Tuning a nanobody against a bacterial S23 ribosomal protein

The target is a bacterial S23 ribosomal protein, or possibly one domain of it: MRGFMNYRNLEVWKRSLDLTADIYRLTKQLLKEELFGLSDQMRRAVVSIPSNIAEGAGRNSDKEFKRFLFIANGSIAELETQLLICEKLDFADQADIYSLLRRTEEIRKMIFGLKNRIDLKSDS

The site is mostly helical and rich in charged side chains. The starting binder is a 116-residue nanobody: QLQLVESGGGLVQAGGSLRLSCTASGSIYDMGWFRQGPGKEREFVAYILWSSGSTYYADSVKGRFTISRDNAKNTLYLQMNSLKSEDTAVYYCAALVREGTLKAVWGKGTRVTVSS

In silico complex, binder last:
Amino acid sequence: MRGFMNYRNLEVWKRSLDLTADIYRLTKQLLKEELFGLSDQMRRAVVSIPSNIAEGAGRNSDKEFKRFLFIANGSIAELETQLLICEKLDFADQADIYSLLRRTEEIRKMIFGLKNRIDLKSDS
Amino acid sequence: QLQLVESGGGLVQAGGSLRLSCTASGSIYDMGWFRQGPGKEREFVAYILWSSGSTYYADSVKGRFTISRDNAKNTLYLQMNSLKSEDTAVYYCAALVREGTLKAVWGKGTRVTVSS
């Protein structure tokens, strides 16, 4: 039954909410004048991840769900780049940055797995 | 207060093994090991995520180093095998801990010297 999927049961959605909270915690540490624009961009990128997962899951088609998962992947890549910028410029503690990088990688793998399960279901 | 206490460093011959330990006080989130070699910047070695228990390694140590933790003892381990002279460094334990907010805490480091 497409359209009855409860995105709140998706582990990837739960993990992306946790990542969102962690990015907001990190970016509070970046609220110096010269860093303000990067903080805003990181917050927008991370919020987009769970938002697109939920939007896709609410659609009534596997094609649409995969399209929104693709958009979420783009936001993950954007956020990963922004975290690496923080590392290169020493804007945040290395332990924080590497924790968040691994969490983004974990979510990317979960999105890949979800897309594969959708494809396999459609083929069977 | 939050403290990270490292031990297990020392002098070892190339090809040998050492096990580093890091004991934490308080609630631990993600944690791992970094190292700083002579004249180099501090670099990532290994990490373990609280949420999944997943482990991650720098390419230079994959297959030789193993990170693990003992939640009952609040202790992080780094088993270092097949040591090379390039592994000579001060090794730092780092963790994210929750004390009101989530924050990073670092140990003082333990020196590992690999002789040929």

All structures and binding outcomes here are computed, not measured. Numbering runs sequentially along each chain rather than by an antibody scheme. Substitutions are always in the binder, and each candidate is compared with its parent sequence, the best design so far.

Problem: Y29 and S52 hydrogen-bond to target R103 and E106 respectively, and L96 rests against target D96 and S99. Is a candidate with Y29L, S52G and L96W better, worse or the same?

Solution: Far worse in the prediction, with no reliable placement on the target. Losing two hydroxyls or crowding position 96 could be responsible.

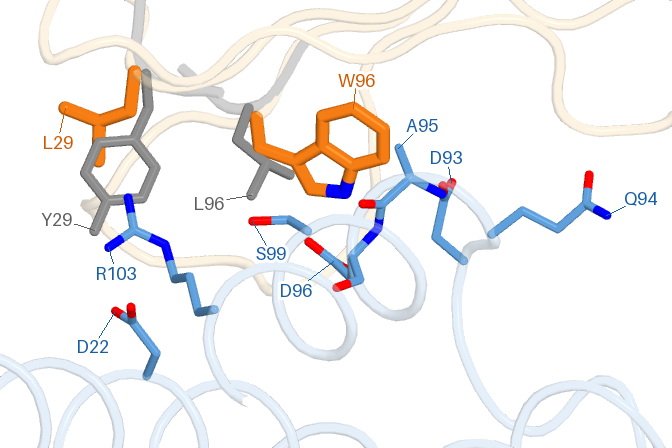
L96W and Y29L near target D96, S99 and R103, with old side chains gray, new ones orange and target residues blue. Dashes in these pictures mark polar contacts in a single prediction; a bond that most other predictions lack is treated as absent in the text.

Problem: D30 hydrogen-bonds to target S99 and forms a salt bridge with target R103, Y29's partner. Do Y29F and D30S loosen the hold?

Solution: Yes, the predicted hold is greatly reduced. No dependable pose emerges, perhaps because both polar links to that arginine are removed.

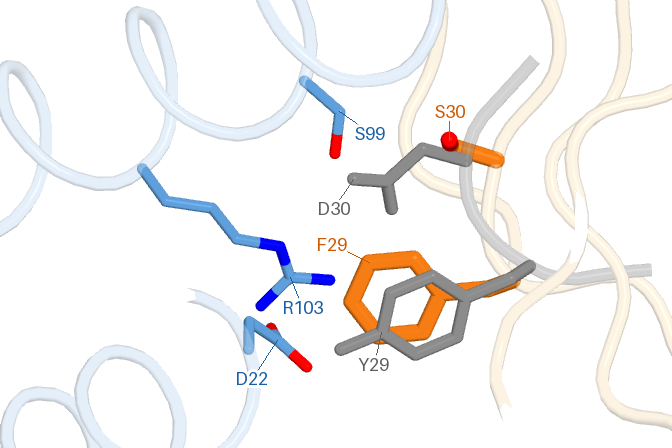
Y29F and D30S near target D22, S99 and R103.

Problem: S51 grazes target R15, R103 and E106, S52 bonds to that glutamate, and A104 touches target D93. How do S51T, S52W and A104K fare?

Solution: They are predicted to fare much worse. The new contacts are uncertain, but three larger side chains may not fit.

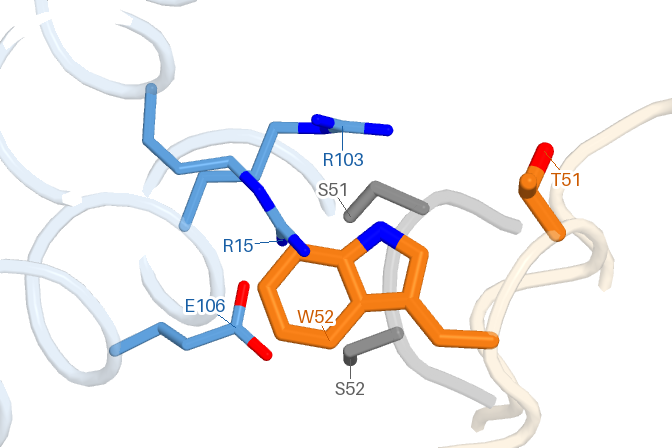
S52W and S51T near target R15, R103 and E106.

Problem: Y47 hydrogen-bonds to the backbone of target A95 and touches target S99, while V97 has no steady contact. Are Y47I and V97S better, worse or the same?

Solution: Better, by prediction, and both enter the parent sequence. I47 gives up the hydrogen bond but still meets target S99. Binder S51, R98 and L102 gain contacts with target R15, R25 and D22 respectively, while Y56 leaves target E105. The smaller side chains may let the binder settle more comfortably, though neither can be credited alone.

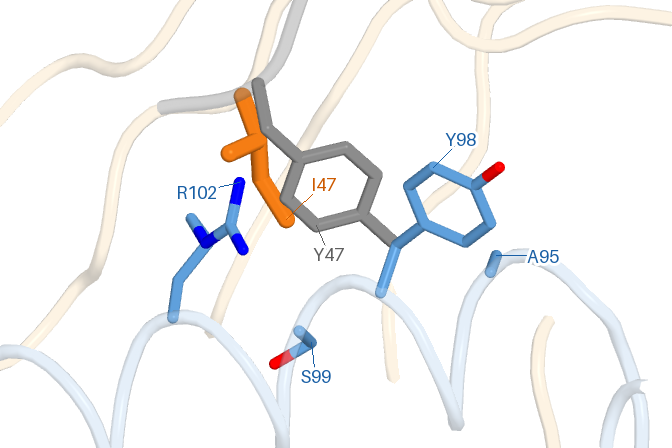
Y47I near target A95, Y98, S99 and R102.

Problem: I47 touches target S99, Y56 lies against target R102 and E106, and A104 meets target D93 while its backbone bonds to target D96. Do I47Y, Y56I and A104G reduce the hold?

Solution: Yes, sharply, in a prediction that leaves the pose unresolved. Restoring the bulky tyrosine may undo the previous gain.

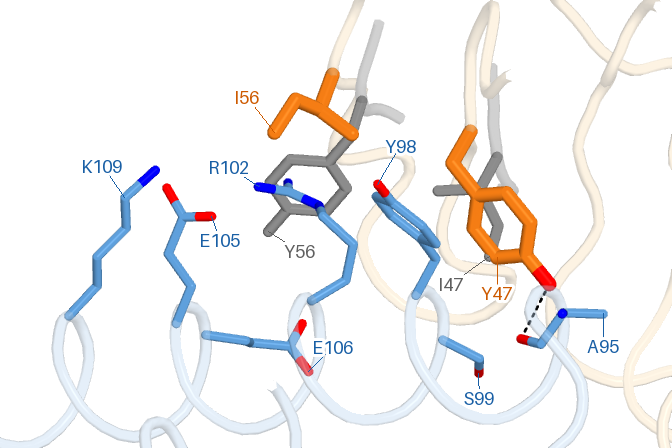
I47Y and Y56I near target Y98, S99, R102 and E106.

Problem: L49 sits against target R102, R103 and E106, K103 skims target Q29 and D96, and A104 meets target D93 and D96. How do L49R, K103S and A104G compare with the parent sequence?

Solution: Predicted binding is far worse, without a settled pose. Arginine at 49 is plausibly repelled by the two target arginines.

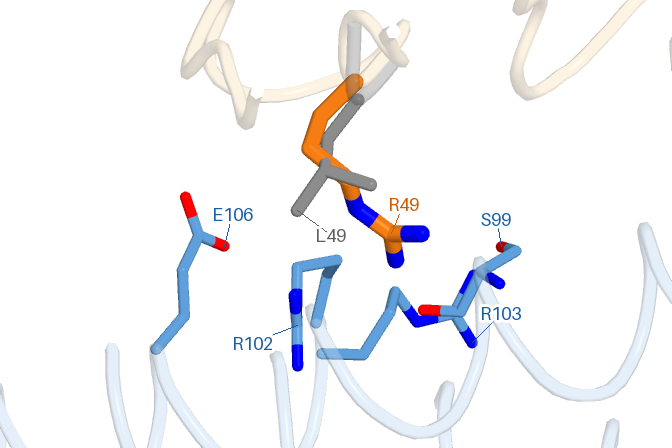
L49R near target R102, R103 and E106.

Problem: D30 pairs with target R103, I47 touches target S99, and K103 brushes target Q29 and D96. Do D30I, I47Y and K103Q make binding better, worse or the same?

Solution: Much worse, as modelled, and the contacts cannot be read. Both the lost charge and the restored ring are suspects.

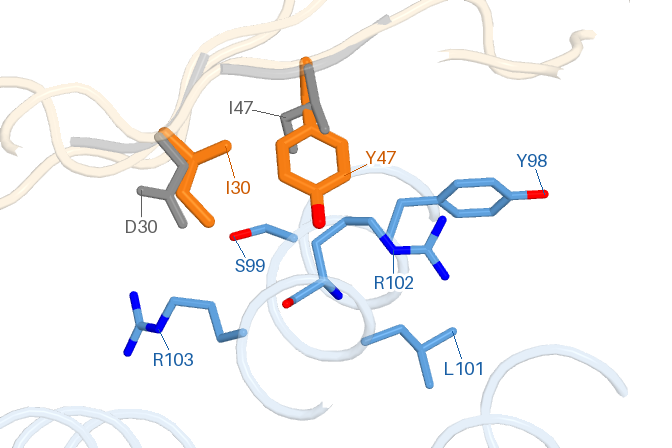
D30I and I47Y near target Y98, S99 and R103.

Problem: I47 lies on target S99, and L49 on target R102, R103 and E106. Do I47Y and L49Y weaken the grip?

Solution: Yes, the computed grip is far weaker, with no clear arrangement. This patch may lack room for two aromatic rings.

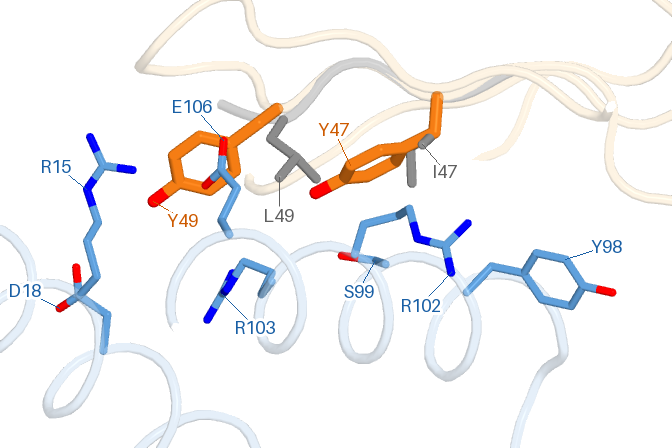
L49Y and I47Y near target S99, R102 and R103.

Problem: D30 bonds to target S99 and R103, Y56 touches target R102 and E106, and T101 meets target K28 and Q29. How do D30Q, Y56H and T101D fare?

Solution: Far worse, and the prediction finds no convincing pose. Glutamine can hydrogen-bond but cannot replace a salt bridge, which may contribute.

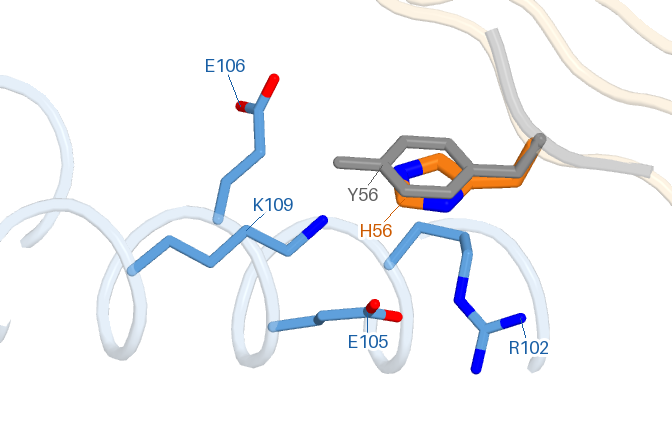
Y56H near target R102, E105, E106 and K109.

Problem: D30 and L49 both contact target R103, and T101 rests on target K28 and Q29. Are D30L, L49R and T101L an improvement, a setback or neither?

Solution: A large predicted setback, with placement uncertain. Removing an acid and adding a base beside target arginines probably turns attraction into repulsion.

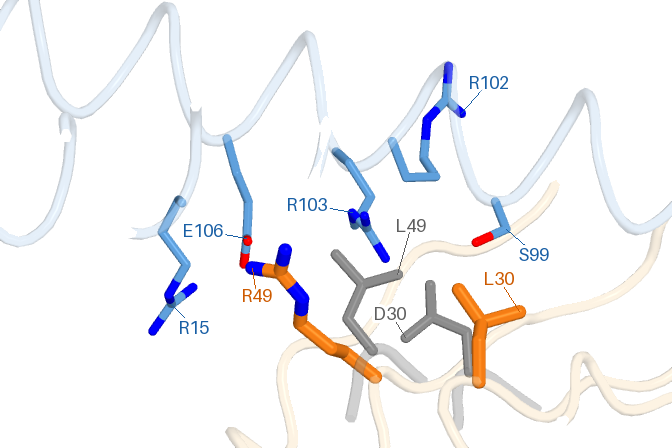
L49R and D30L near target S99, R102 and R103.

Problem: S52 and S54 each hydrogen-bond to target E106. Do S52G and S54R reduce the hold?

Solution: Yes, the predicted hold is reduced. G52 has no steady contact, while R54 forms a salt bridge with target E106 but approaches target R15 and R103. Binder Y29 gains a hydrogen bond to target D22, yet binder L49, S51 and L96 lose some packing. Those losses and the nearby positive charges likely outweigh the new bonds.

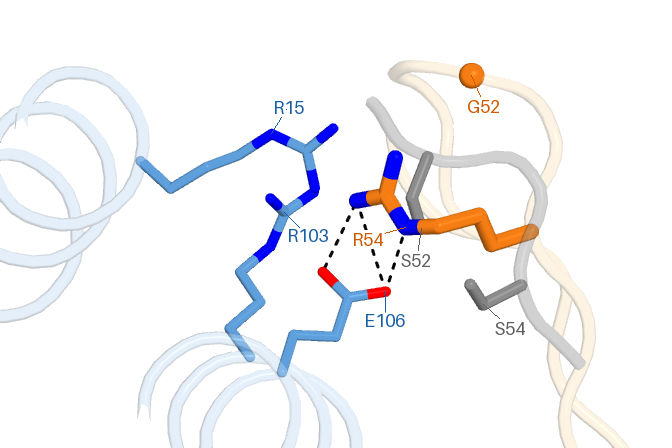
S54R and S52G near target R15, R103 and E106.

Problem: D30 engages target S99 and R103, and S52 bonds to target E106. How does a candidate with D30Q and S52N fare?

Solution: Much worse by computation, with no trustworthy pose. Both positions stay polar, so charge or side-chain length may matter more than polarity alone.

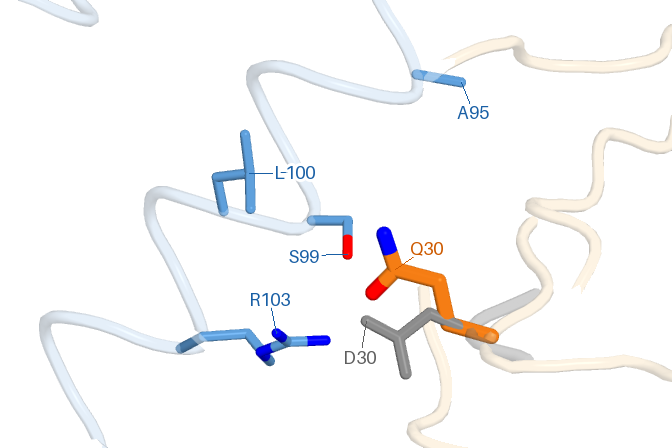
D30Q near target S99 and R103.

Problem: L49 lies against target R102, R103 and E106, and L102 nestles among target D22, R25, L26, D96 and L100. Are L49W and L102Y better, worse or the same?

Solution: Predicted to be far worse. No firm pose appears, and either ring could be too bulky for its leucine's place.

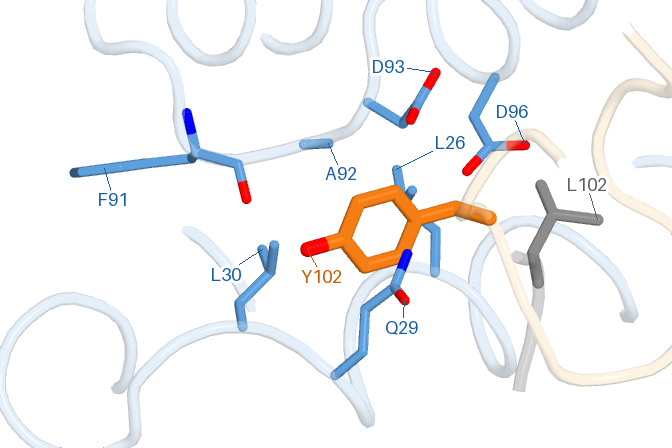
L102Y near target L26, Q29 and D96.

Problem: D30 pairs with target R103 and S52 with target E106, while R98 forms a salt bridge with target D22 near target R25 and R103. Do D30I, S52G and R98Y loosen the hold?

Solution: Yes, the modelled hold drops steeply and the pose is undefined. Removing three polar partners together is a likely cause.

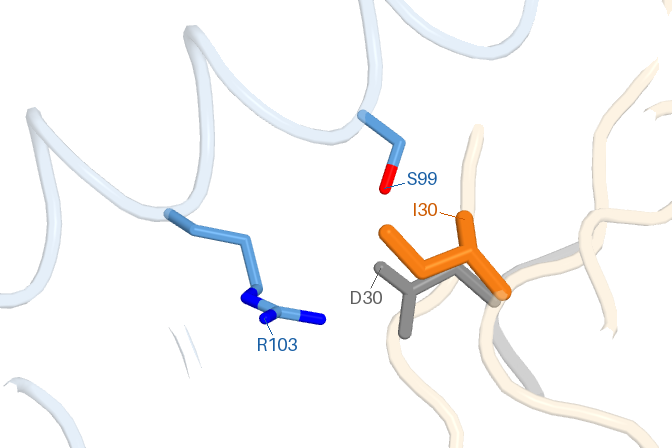
D30I near target S99 and R103.

Problem: A94 only grazes target A95, and L96 contacts target D96 and S99. How do A94S and L96E compare with the parent sequence?

Solution: They are computed to be far worse, with no reliable contacts. Glutamate may be repelled by target D96, where leucine packs without a charge.

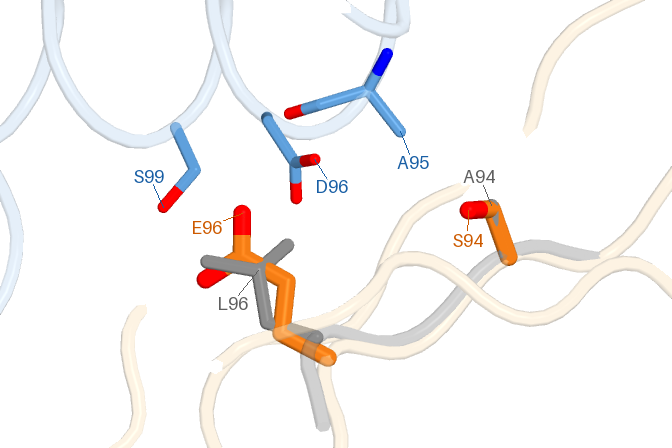
L96E and A94S near target A95, D96 and S99.

Problem: I47 touches target S99, R98 pairs with target D22, and A104 meets target D93 and D96. Do I47Y, R98W and A104G help, hurt or change nothing?

Solution: They hurt predicted binding greatly and leave the placement in doubt. Added aromatic bulk is again a possible reason.

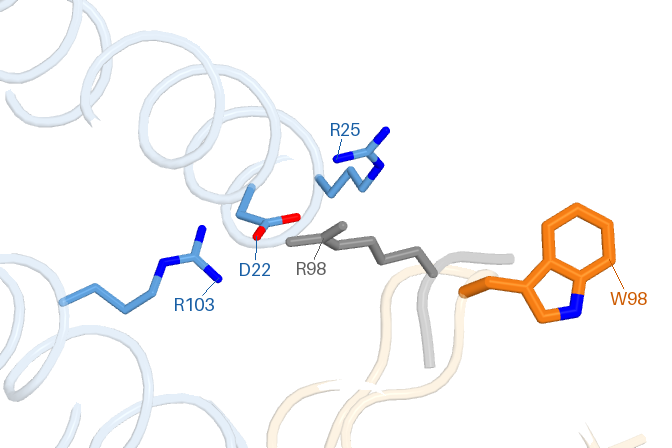
R98W near target D22, R25 and R103.

Problem: Y56 rests on target R102 and E106, R98 sits among target D22, R25 and R103, and A104 meets target D93 and D96. Do Y56I, R98Q and A104G reduce the hold?

Solution: No, the predicted hold becomes firmer, and all three join the parent sequence. I56 and Q98 make no steady contact, and G104 just brushes target A95 and D96. The pose shifts: D30 leaves target S99 and R103 for a salt bridge with target R102, while binder R42 and I47 gain packing against target Q94 and Y98 respectively. A neutral, nonaromatic residue at 98 may relieve repulsion without crowding, though its effect is not isolated. Y56I and A104G fare badly alongside I47Y, so their company evidently matters.

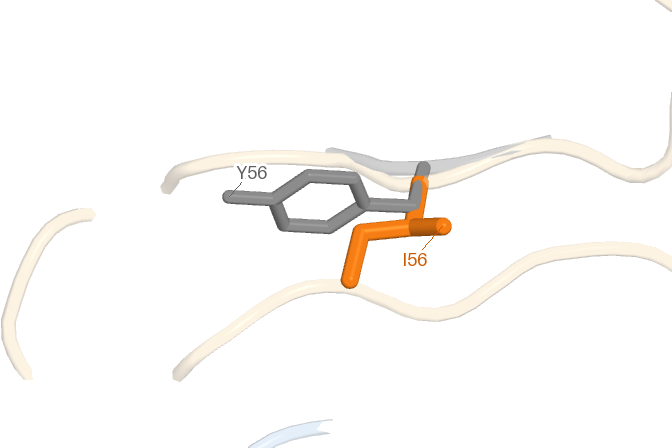
Y56I, with no target residue close enough to be drawn.

Problem: E99 touches target R103 and the like-charged target D18, and L102 lies against target R25, L26 and D96. How do E99S and L102I fare?

Solution: About equally in the prediction, so the parent sequence stays. S99 hydrogen-bonds to target D22, but I102 has no steady contact and binder L96 loses its packing against target Y98. Better polar chemistry may offset the lost packing.

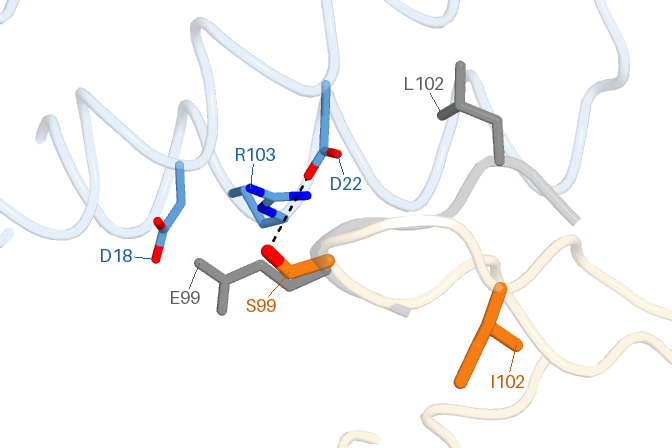
L102I and E99S near target D18, D22 and R103.

The best design overall carries Y47I, Y56I, V97S, R98Q and A104G: QLQLVESGGGLVQAGGSLRLSCTASGSIYDMGWFRQGPGKEREFVAIILWSSGSTIYADSVKGRFTISRDNAKNTLYLQMNSLKSEDTAVYYCAALSQEGTLKGVWGKGTRVTVSS

It is predicted to bind far better than the starting nanobody, with moderate confidence in the modelled interface.

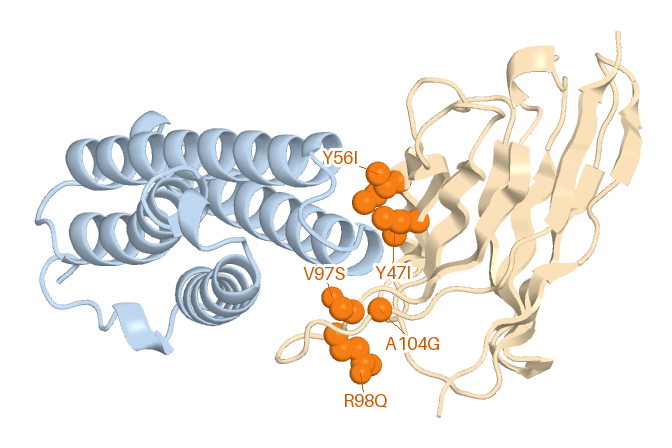
The final complex, with the target pale blue, the binder pale orange and side chains that differ from the start as orange spheres.

The predictions favor a hydrophobic center, with binder F34, F44, I47 and L96 around target Y98, and L49 against target R102. Polar links surround it: binder D30 pairs with target R102, R42 bonds to target Q94, W106 to target D93, and the small S97 to target D96 and, through its backbone, target A95 and S99. Binder L102 adds packing against target R25, L26 and D96.

They also favor keeping an acid at binder position 30 and branched aliphatic side chains at 47, 49 and 96, with neutral glutamine at 98 alongside I56 and G104. They disfavor aromatic rings at 47, 49, 96 and 98, an acid facing target D96, and added positive charge near the target's arginines. Every candidate combines substitutions, so these preferences for single positions remain inferences.